Antibody Fv design against a Bacteroidia GIY-YIG nuclease family protein

The target was a GIY-YIG nuclease family protein from a Bacteroidia bacterium, possibly a single domain of it: MGWLYILYSKKADRFYIGSTAYPVEQRLRKHLTNHRGYTSRFKDWVIAYKELYGTYNEARKREMELKRSKDR

The starting Fv, with heavy chain (HC) and light chain (LC) each numbered sequentially: VH: DVQLVESGGGLVQPGGSLRLSCTVSGISLSSFPTTWVRQAPGKGLEYIGYIDLAGGTQYADSVKGRFTISKDTSKNTVYLQMNSLRAEDTAVYYCARSDIFQQALDLWGQGTLVTVSS VL: DIQMTQSPSTLSASVGDRVTITCQSSQNTDYYNFVSWYQQKPGKAPKLLIYWADRLQSGVPSRFSGSGSGTEFTLTISSLQPDDFATYYCAGGLSINSLTFGQGTKLEIK

All structures and outcomes here are computational predictions, and none is a laboratory measurement.

Carrying HC L53I/F101V, the first candidate was probably a far weaker binder than its parent, the starting design. HC L53, in CDR-H2, had lain against target E51 and R62, with a backbone hydrogen bond to E51. HC F101, in CDR-H3, had covered the target's hydrophobic strand residues I6, F15 and I17. The mutant could not be placed reliably on the target. Valine may be too small for that patch, but the two mutations were not separated.

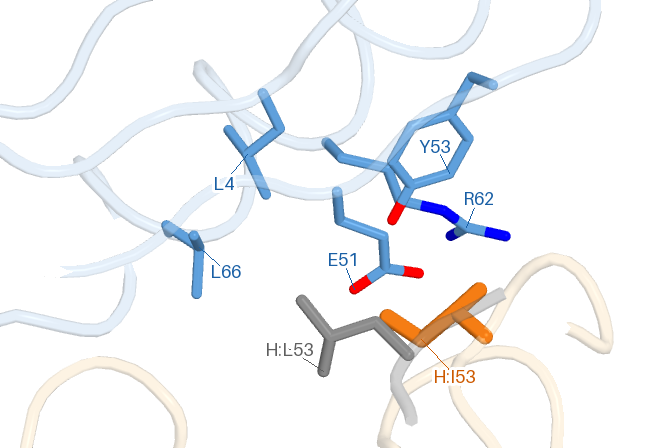
HC L53I near target E51, Y53 and R62, with the old side chain in gray, the new one in orange and target residues in blue. Only one of the repeated predictions is pictured each time, with dashes for its possible hydrogen bonds; only those that persist from model to model count as bonds in the text.

HC S31N/F101L was predicted to render the binder much less potent at binding the target. HC S31, in CDR-H1, had made no persistent contact, and the mutant's binding mode was uncertain. Both candidates so far had removed the ring at HC 101, suggesting that the patch needed a broad aromatic face, though each carried a second mutation.

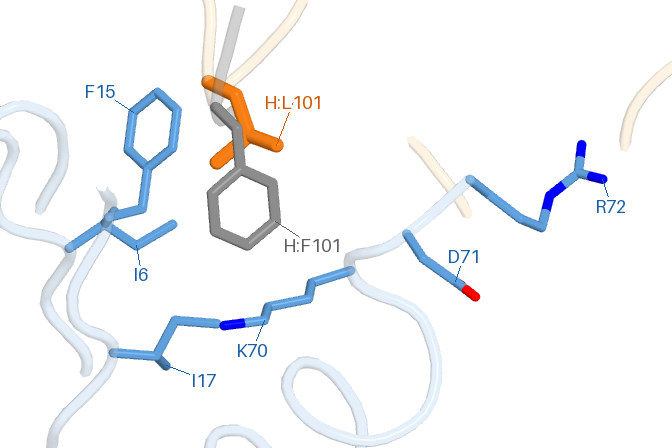
HC F101L with target I6, F15 and I17.

Carrying HC I100F, the binder was impaired in predicted binding relative to the parent. The CDR-H3 isoleucine had rested against target I6 and Y49, whereas the phenylalanine version settled into no dependable position. Both residues are hydrophobic, so shape was the likelier problem.

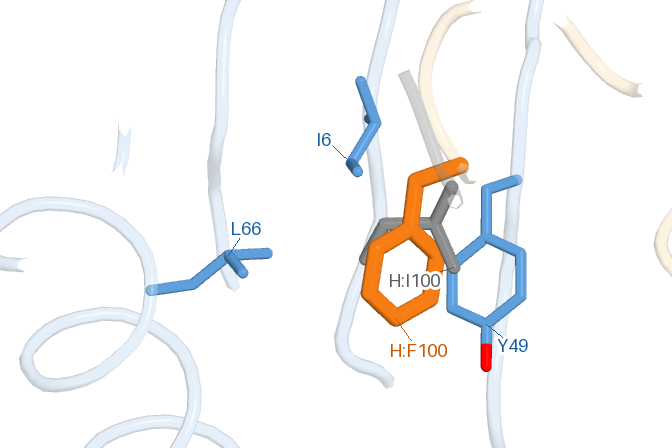
HC I100F with target I6, Y49 and L66.

Computed scoring placed HC D52Y above the parent. The CDR-H2 aspartate had sat close to target E51, putting like charges together. Tyrosine kept the contact without the charge, and relief of that repulsion probably explained the gain, even though HC L53 lost its side-chain contact with E51. This candidate became the parent.

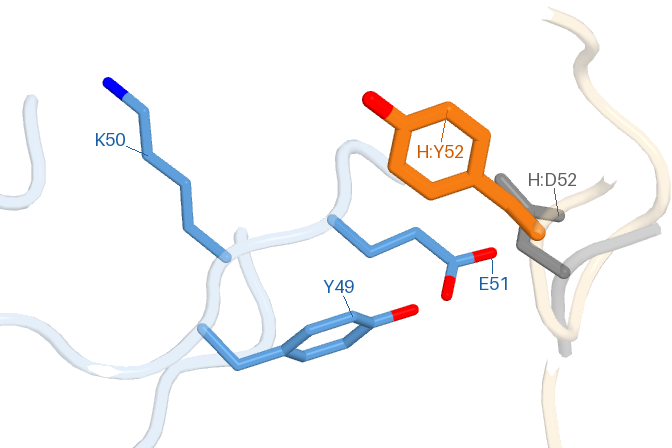
HC D52Y with target Y49, K50 and E51.

With HC D106Y, the modelled association with the target seemed to deteriorate. Neither residue at this CDR-H3 position touched the target consistently. Elsewhere, HC P33 left target Y49, LC W52 traded target V46 for F15, and LC F34 reached target A48. The effect may have been indirect, through the shape of the loop, but the contacts gave no clear cause.

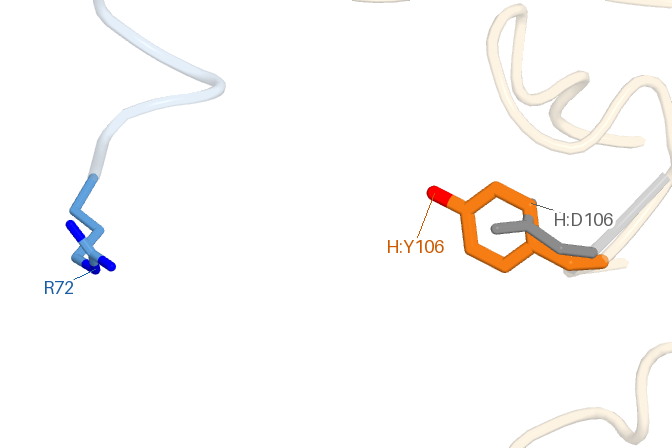
HC D106Y with target R72.

With HC Y52L and LC N97T introduced, predicted affinity held about steady. The leucine contacted target Y49 as well as E51, while the CDR-L3 threonine lost the asparagine's faint contact with Y49. The binder shifted, bringing HC A54 against target E51 and drawing HC I100 away from target L66 and LC W52 from target V46 and A48. The result was consistent with HC 52 accepting another uncharged side chain. The parent was retained.

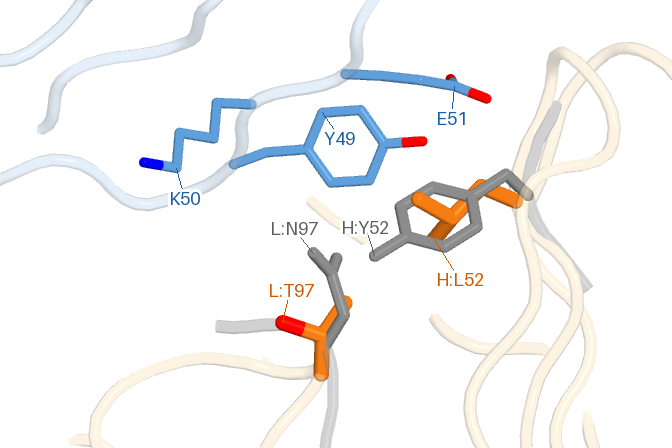
HC Y52L and LC N97T with target Y49, K50 and E51.

Carrying HC D99E/F101Y, the binder was probably no different in strength from the parent. HC 99, in CDR-H3, had no lasting target contact as either acid. The tyrosine still covered target I6, F15 and I17 and also reached K70, in keeping with a need for a ring there. HC L53 picked up target Y49, while HC I100 lost target L66. Neither mutation was carried forward.

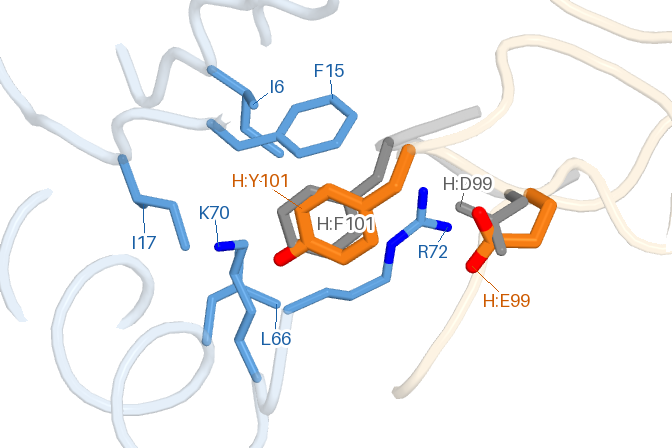
HC D99E/F101Y with target I6, F15, I17 and K70.

LC F34I left the binder neither more nor less potent in the prediction. This CDR-L1 position only grazed target I47 with either side chain, so the ring apparently contributed little that isoleucine could not. The parent stayed as it was.

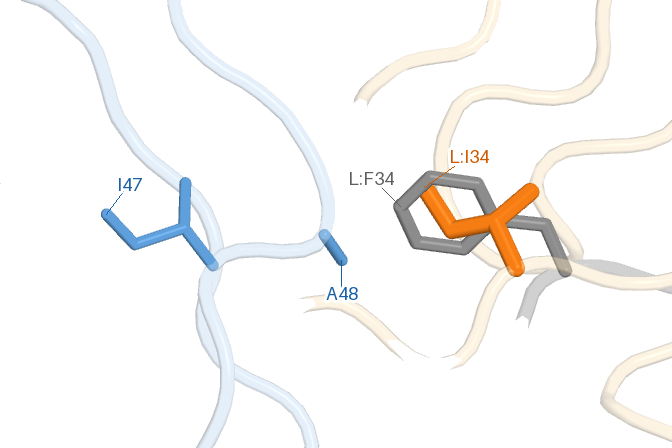
LC F34I with target I47 and A48.

Carrying HC L53M, the binder was improved in computed binding relative to the parent. The leucine had lain against target R62 and made a backbone hydrogen bond to target E51. Methionine kept both and added side-chain contacts with target Y49 and E51, while LC F34 met target A48. A longer, flexible side chain plausibly fitted better between the target's strand and the helix bearing R62. This candidate became the parent.

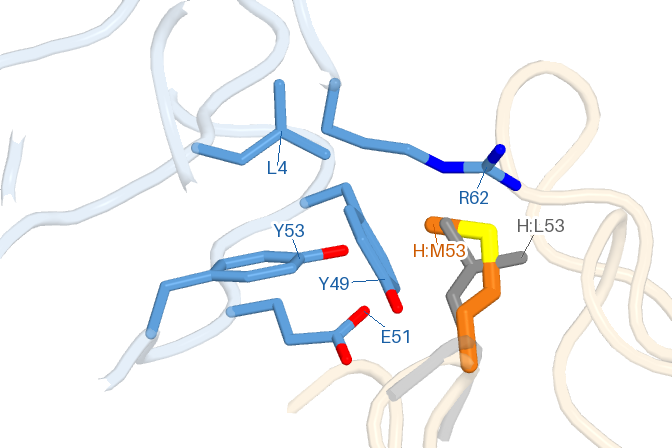
HC L53M with target Y49, E51 and R62.

Computed scoring put HC P33I with LC N33R far below the parent. In CDR-H1, isoleucine touched target Y49 just as proline had. In CDR-L1, the asparagine had only brushed target K10, but arginine pressed a positive charge against that lysine. LC W52 gained contact with target F15. Repulsion was a plausible cause, although losing the proline could also have loosened its loop, and neither mutation was tested alone.

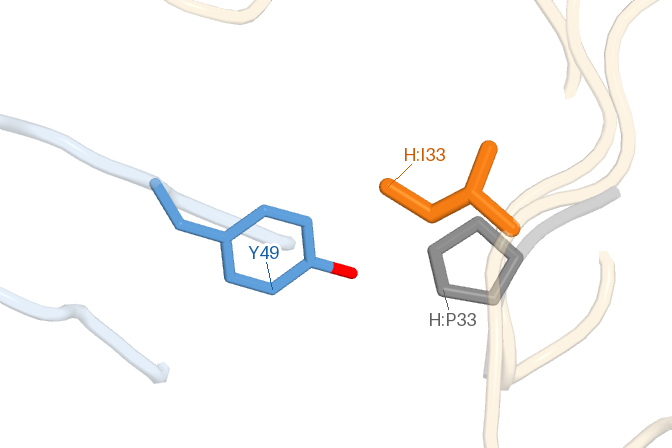
HC P33I with target Y49.

With HC Y50F and LC R55K, the predicted association seemed to improve. HC 50, in CDR-H2, made only marginal contact with target Y49 before and after. In CDR-L2, lysine kept the arginine's salt bridge to target D13 but not its hydrogen bond to target Y8. HC M53 lost target Y49, and LC F34 and I96 lost target A48. These contacts did not explain the gain, and neither mutation could be credited separately. Both went into the new parent.

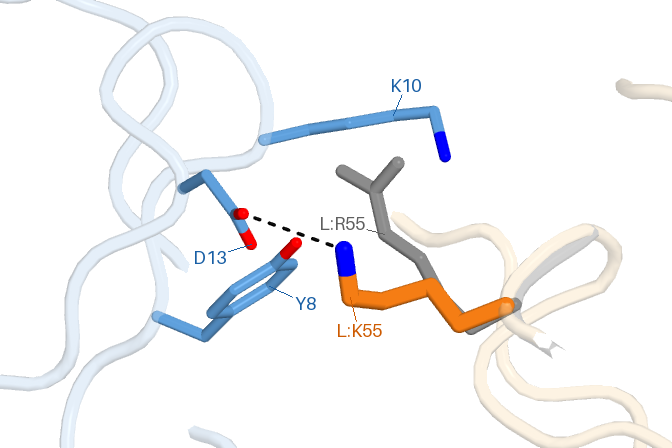
LC R55K with target Y8, K10 and D13.

With HC I100Y introduced, predicted affinity fell. The tyrosine touched the same target residues as the isoleucine, I6, Y49 and L66, and HC M53 regained target Y49, so lost contacts did not account for the drop. Together with HC I100F, the result suggested that this site suited a compact aliphatic side chain better than a ring.

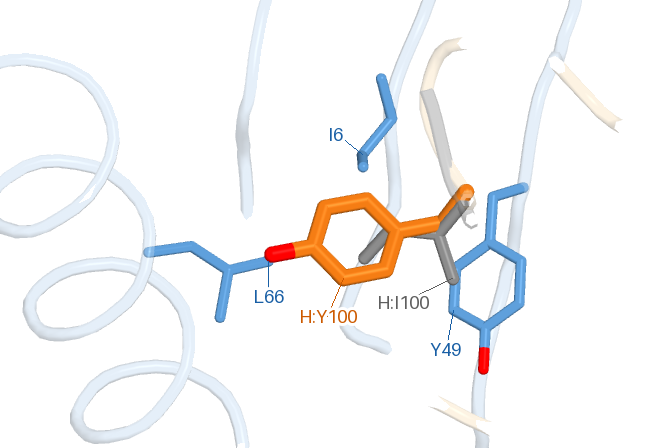
HC I100Y with target I6, Y49 and L66.

Carrying LC W52L, the binder was probably about as strong as the parent. The CDR-L2 tryptophan had spanned target Y8, F15 and A48, and leucine kept Y8 and F15. LC F34 came against target Y8 and A48, and LC S95 formed a hydrogen bond to the A48 backbone, while HC M53 lost its side-chain contact with target E51. Nearby LC residues may have made up for the smaller side chain. The parent kept its tryptophan.

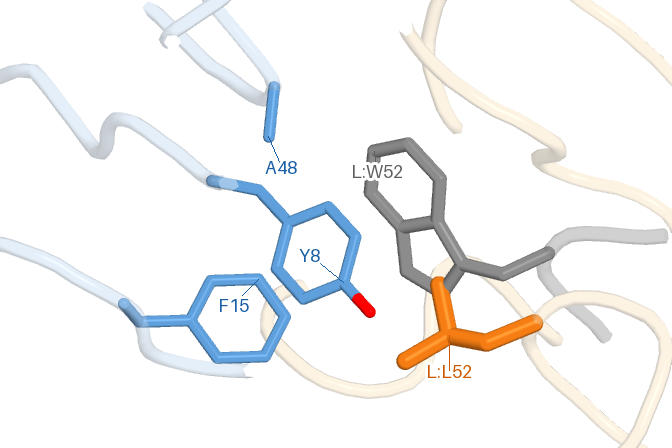
LC W52L with target Y8, F15 and A48.

HC Y52F was predicted to make the binder neither more nor less potent. In this parent the tyrosine lay against both target Y49 and E51, and phenylalanine did the same, while LC W52 added a contact with target V46. The hydroxyl therefore seemed dispensable. The mutation was not carried forward.

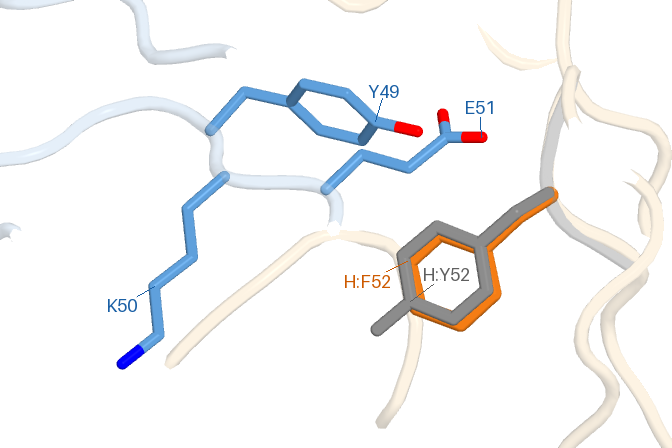
HC Y52F with target Y49, K50 and E51.

Carrying HC F101D, the binder was severely impaired in modelled binding. The phenylalanine had contacted target I6, F15, I17 and K70. Aspartate formed a salt bridge with K70 and still touched F15, but gave up I6 and I17. Among other changes, HC I100 lost target L66, and the HC M53 side chain moved from target E51 and R62 to Y49. The salt bridge apparently could not compensate for uncovering the hydrophobic patch and placing a charge beside it.

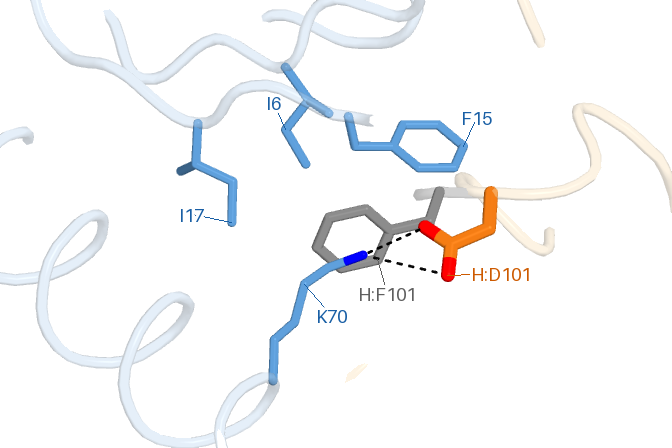
HC F101D with target I6, F15, I17 and K70.

Computed scoring placed HC I100D well below the parent, by a large margin. The isoleucine had sat among target I6, Y49 and L66, and with aspartate no reliable binding arrangement emerged. A carboxylate in those largely nonpolar surroundings would be expected to shed water without finding a compensating charge.

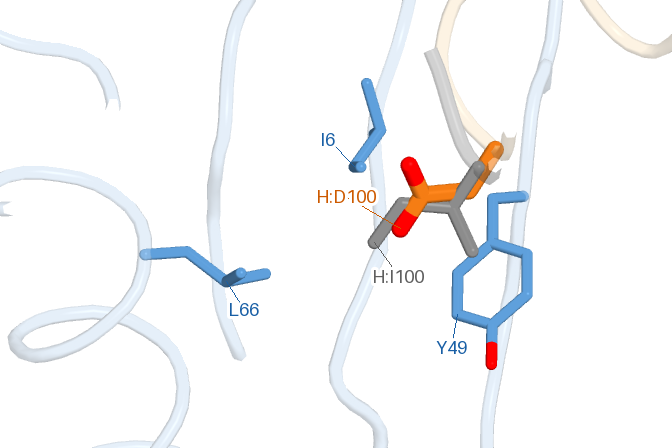
HC I100D with target I6, Y49 and L66.

With HC Y52R, the modelled association seemed to weaken. Arginine still touched target E51 but formed no salt bridge with it, and it lost the tyrosine's contact with target Y49. Although an acid here had been unfavorable, a base offered no advantage, suggesting that the position preferred an uncharged, largely hydrophobic side chain. The parent was retained.

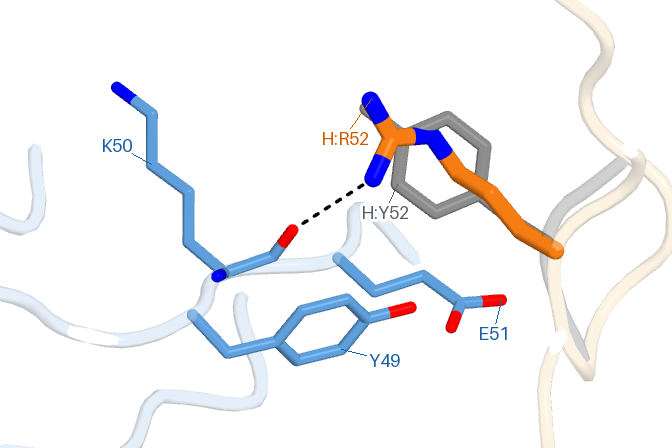
HC Y52R with target Y49, K50 and E51.

The best design carried HC Y50F/D52Y/L53M and LC R55K. It was predicted to bind far better than the starting Fv, with a confidently modelled interface.

Its sequence was: VH: DVQLVESGGGLVQPGGSLRLSCTVSGISLSSFPTTWVRQAPGKGLEYIGFIYMAGGTQYADSVKGRFTISKDTSKNTVYLQMNSLRAEDTAVYYCARSDIFQQALDLWGQGTLVTVSS VL: DIQMTQSPSTLSASVGDRVTITCQSSQNTDYYNFVSWYQQKPGKAPKLLIYWADKLQSGVPSRFSGSGSGTEFTLTISSLQPDDFATYYCAGGLSINSLTFGQGTKLEIK

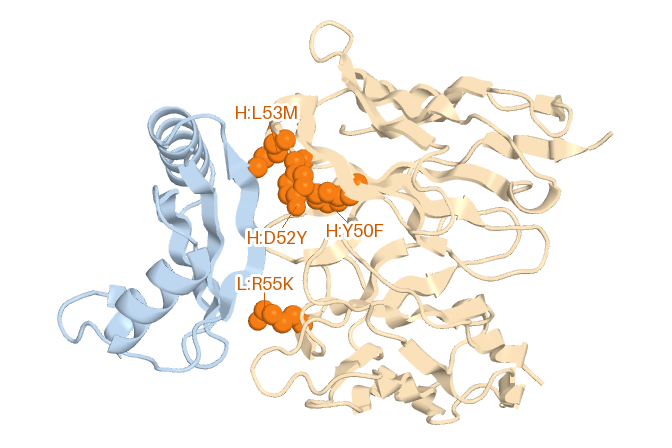
The final complex, with the target in pale blue, the binder in pale orange and the side chains that differ from the start as orange spheres.

Overall, the predictions favored a binder that covered the hydrophobic face of the target's strands with CDR-H3. HC 101 called for an aromatic ring over target I6, F15 and I17, with phenylalanine retained and tyrosine tolerated alongside HC D99E. HC 100 did best as isoleucine against target I6, Y49 and L66. In CDR-H2, the predictions favored tyrosine or phenylalanine at HC 52 beside target Y49 and E51, with leucine apparently acceptable too. They preferred methionine to leucine at HC 53, against target E51 and R62. Backbone hydrogen bonds from HC M53 and A54 to target E51, and from HC S30 and S31 to target R62, completed that side of the final model.

On the LC side, the favored design placed a hydrophobic residue at LC 52 against target Y8 and F15, where tryptophan and leucine performed alike. It also matched the target's charges, pairing LC K55 with target D13 and LC D54 with target K10.

The predictions disfavored an acid at HC 100 or 101, a ring at HC 100, either aspartate or arginine at HC 52, and tyrosine at HC 106 despite its lack of steady target contact. Paired mutations gave less certain grounds for avoiding smaller aliphatic residues at HC 101 and a positive charge next to target K10.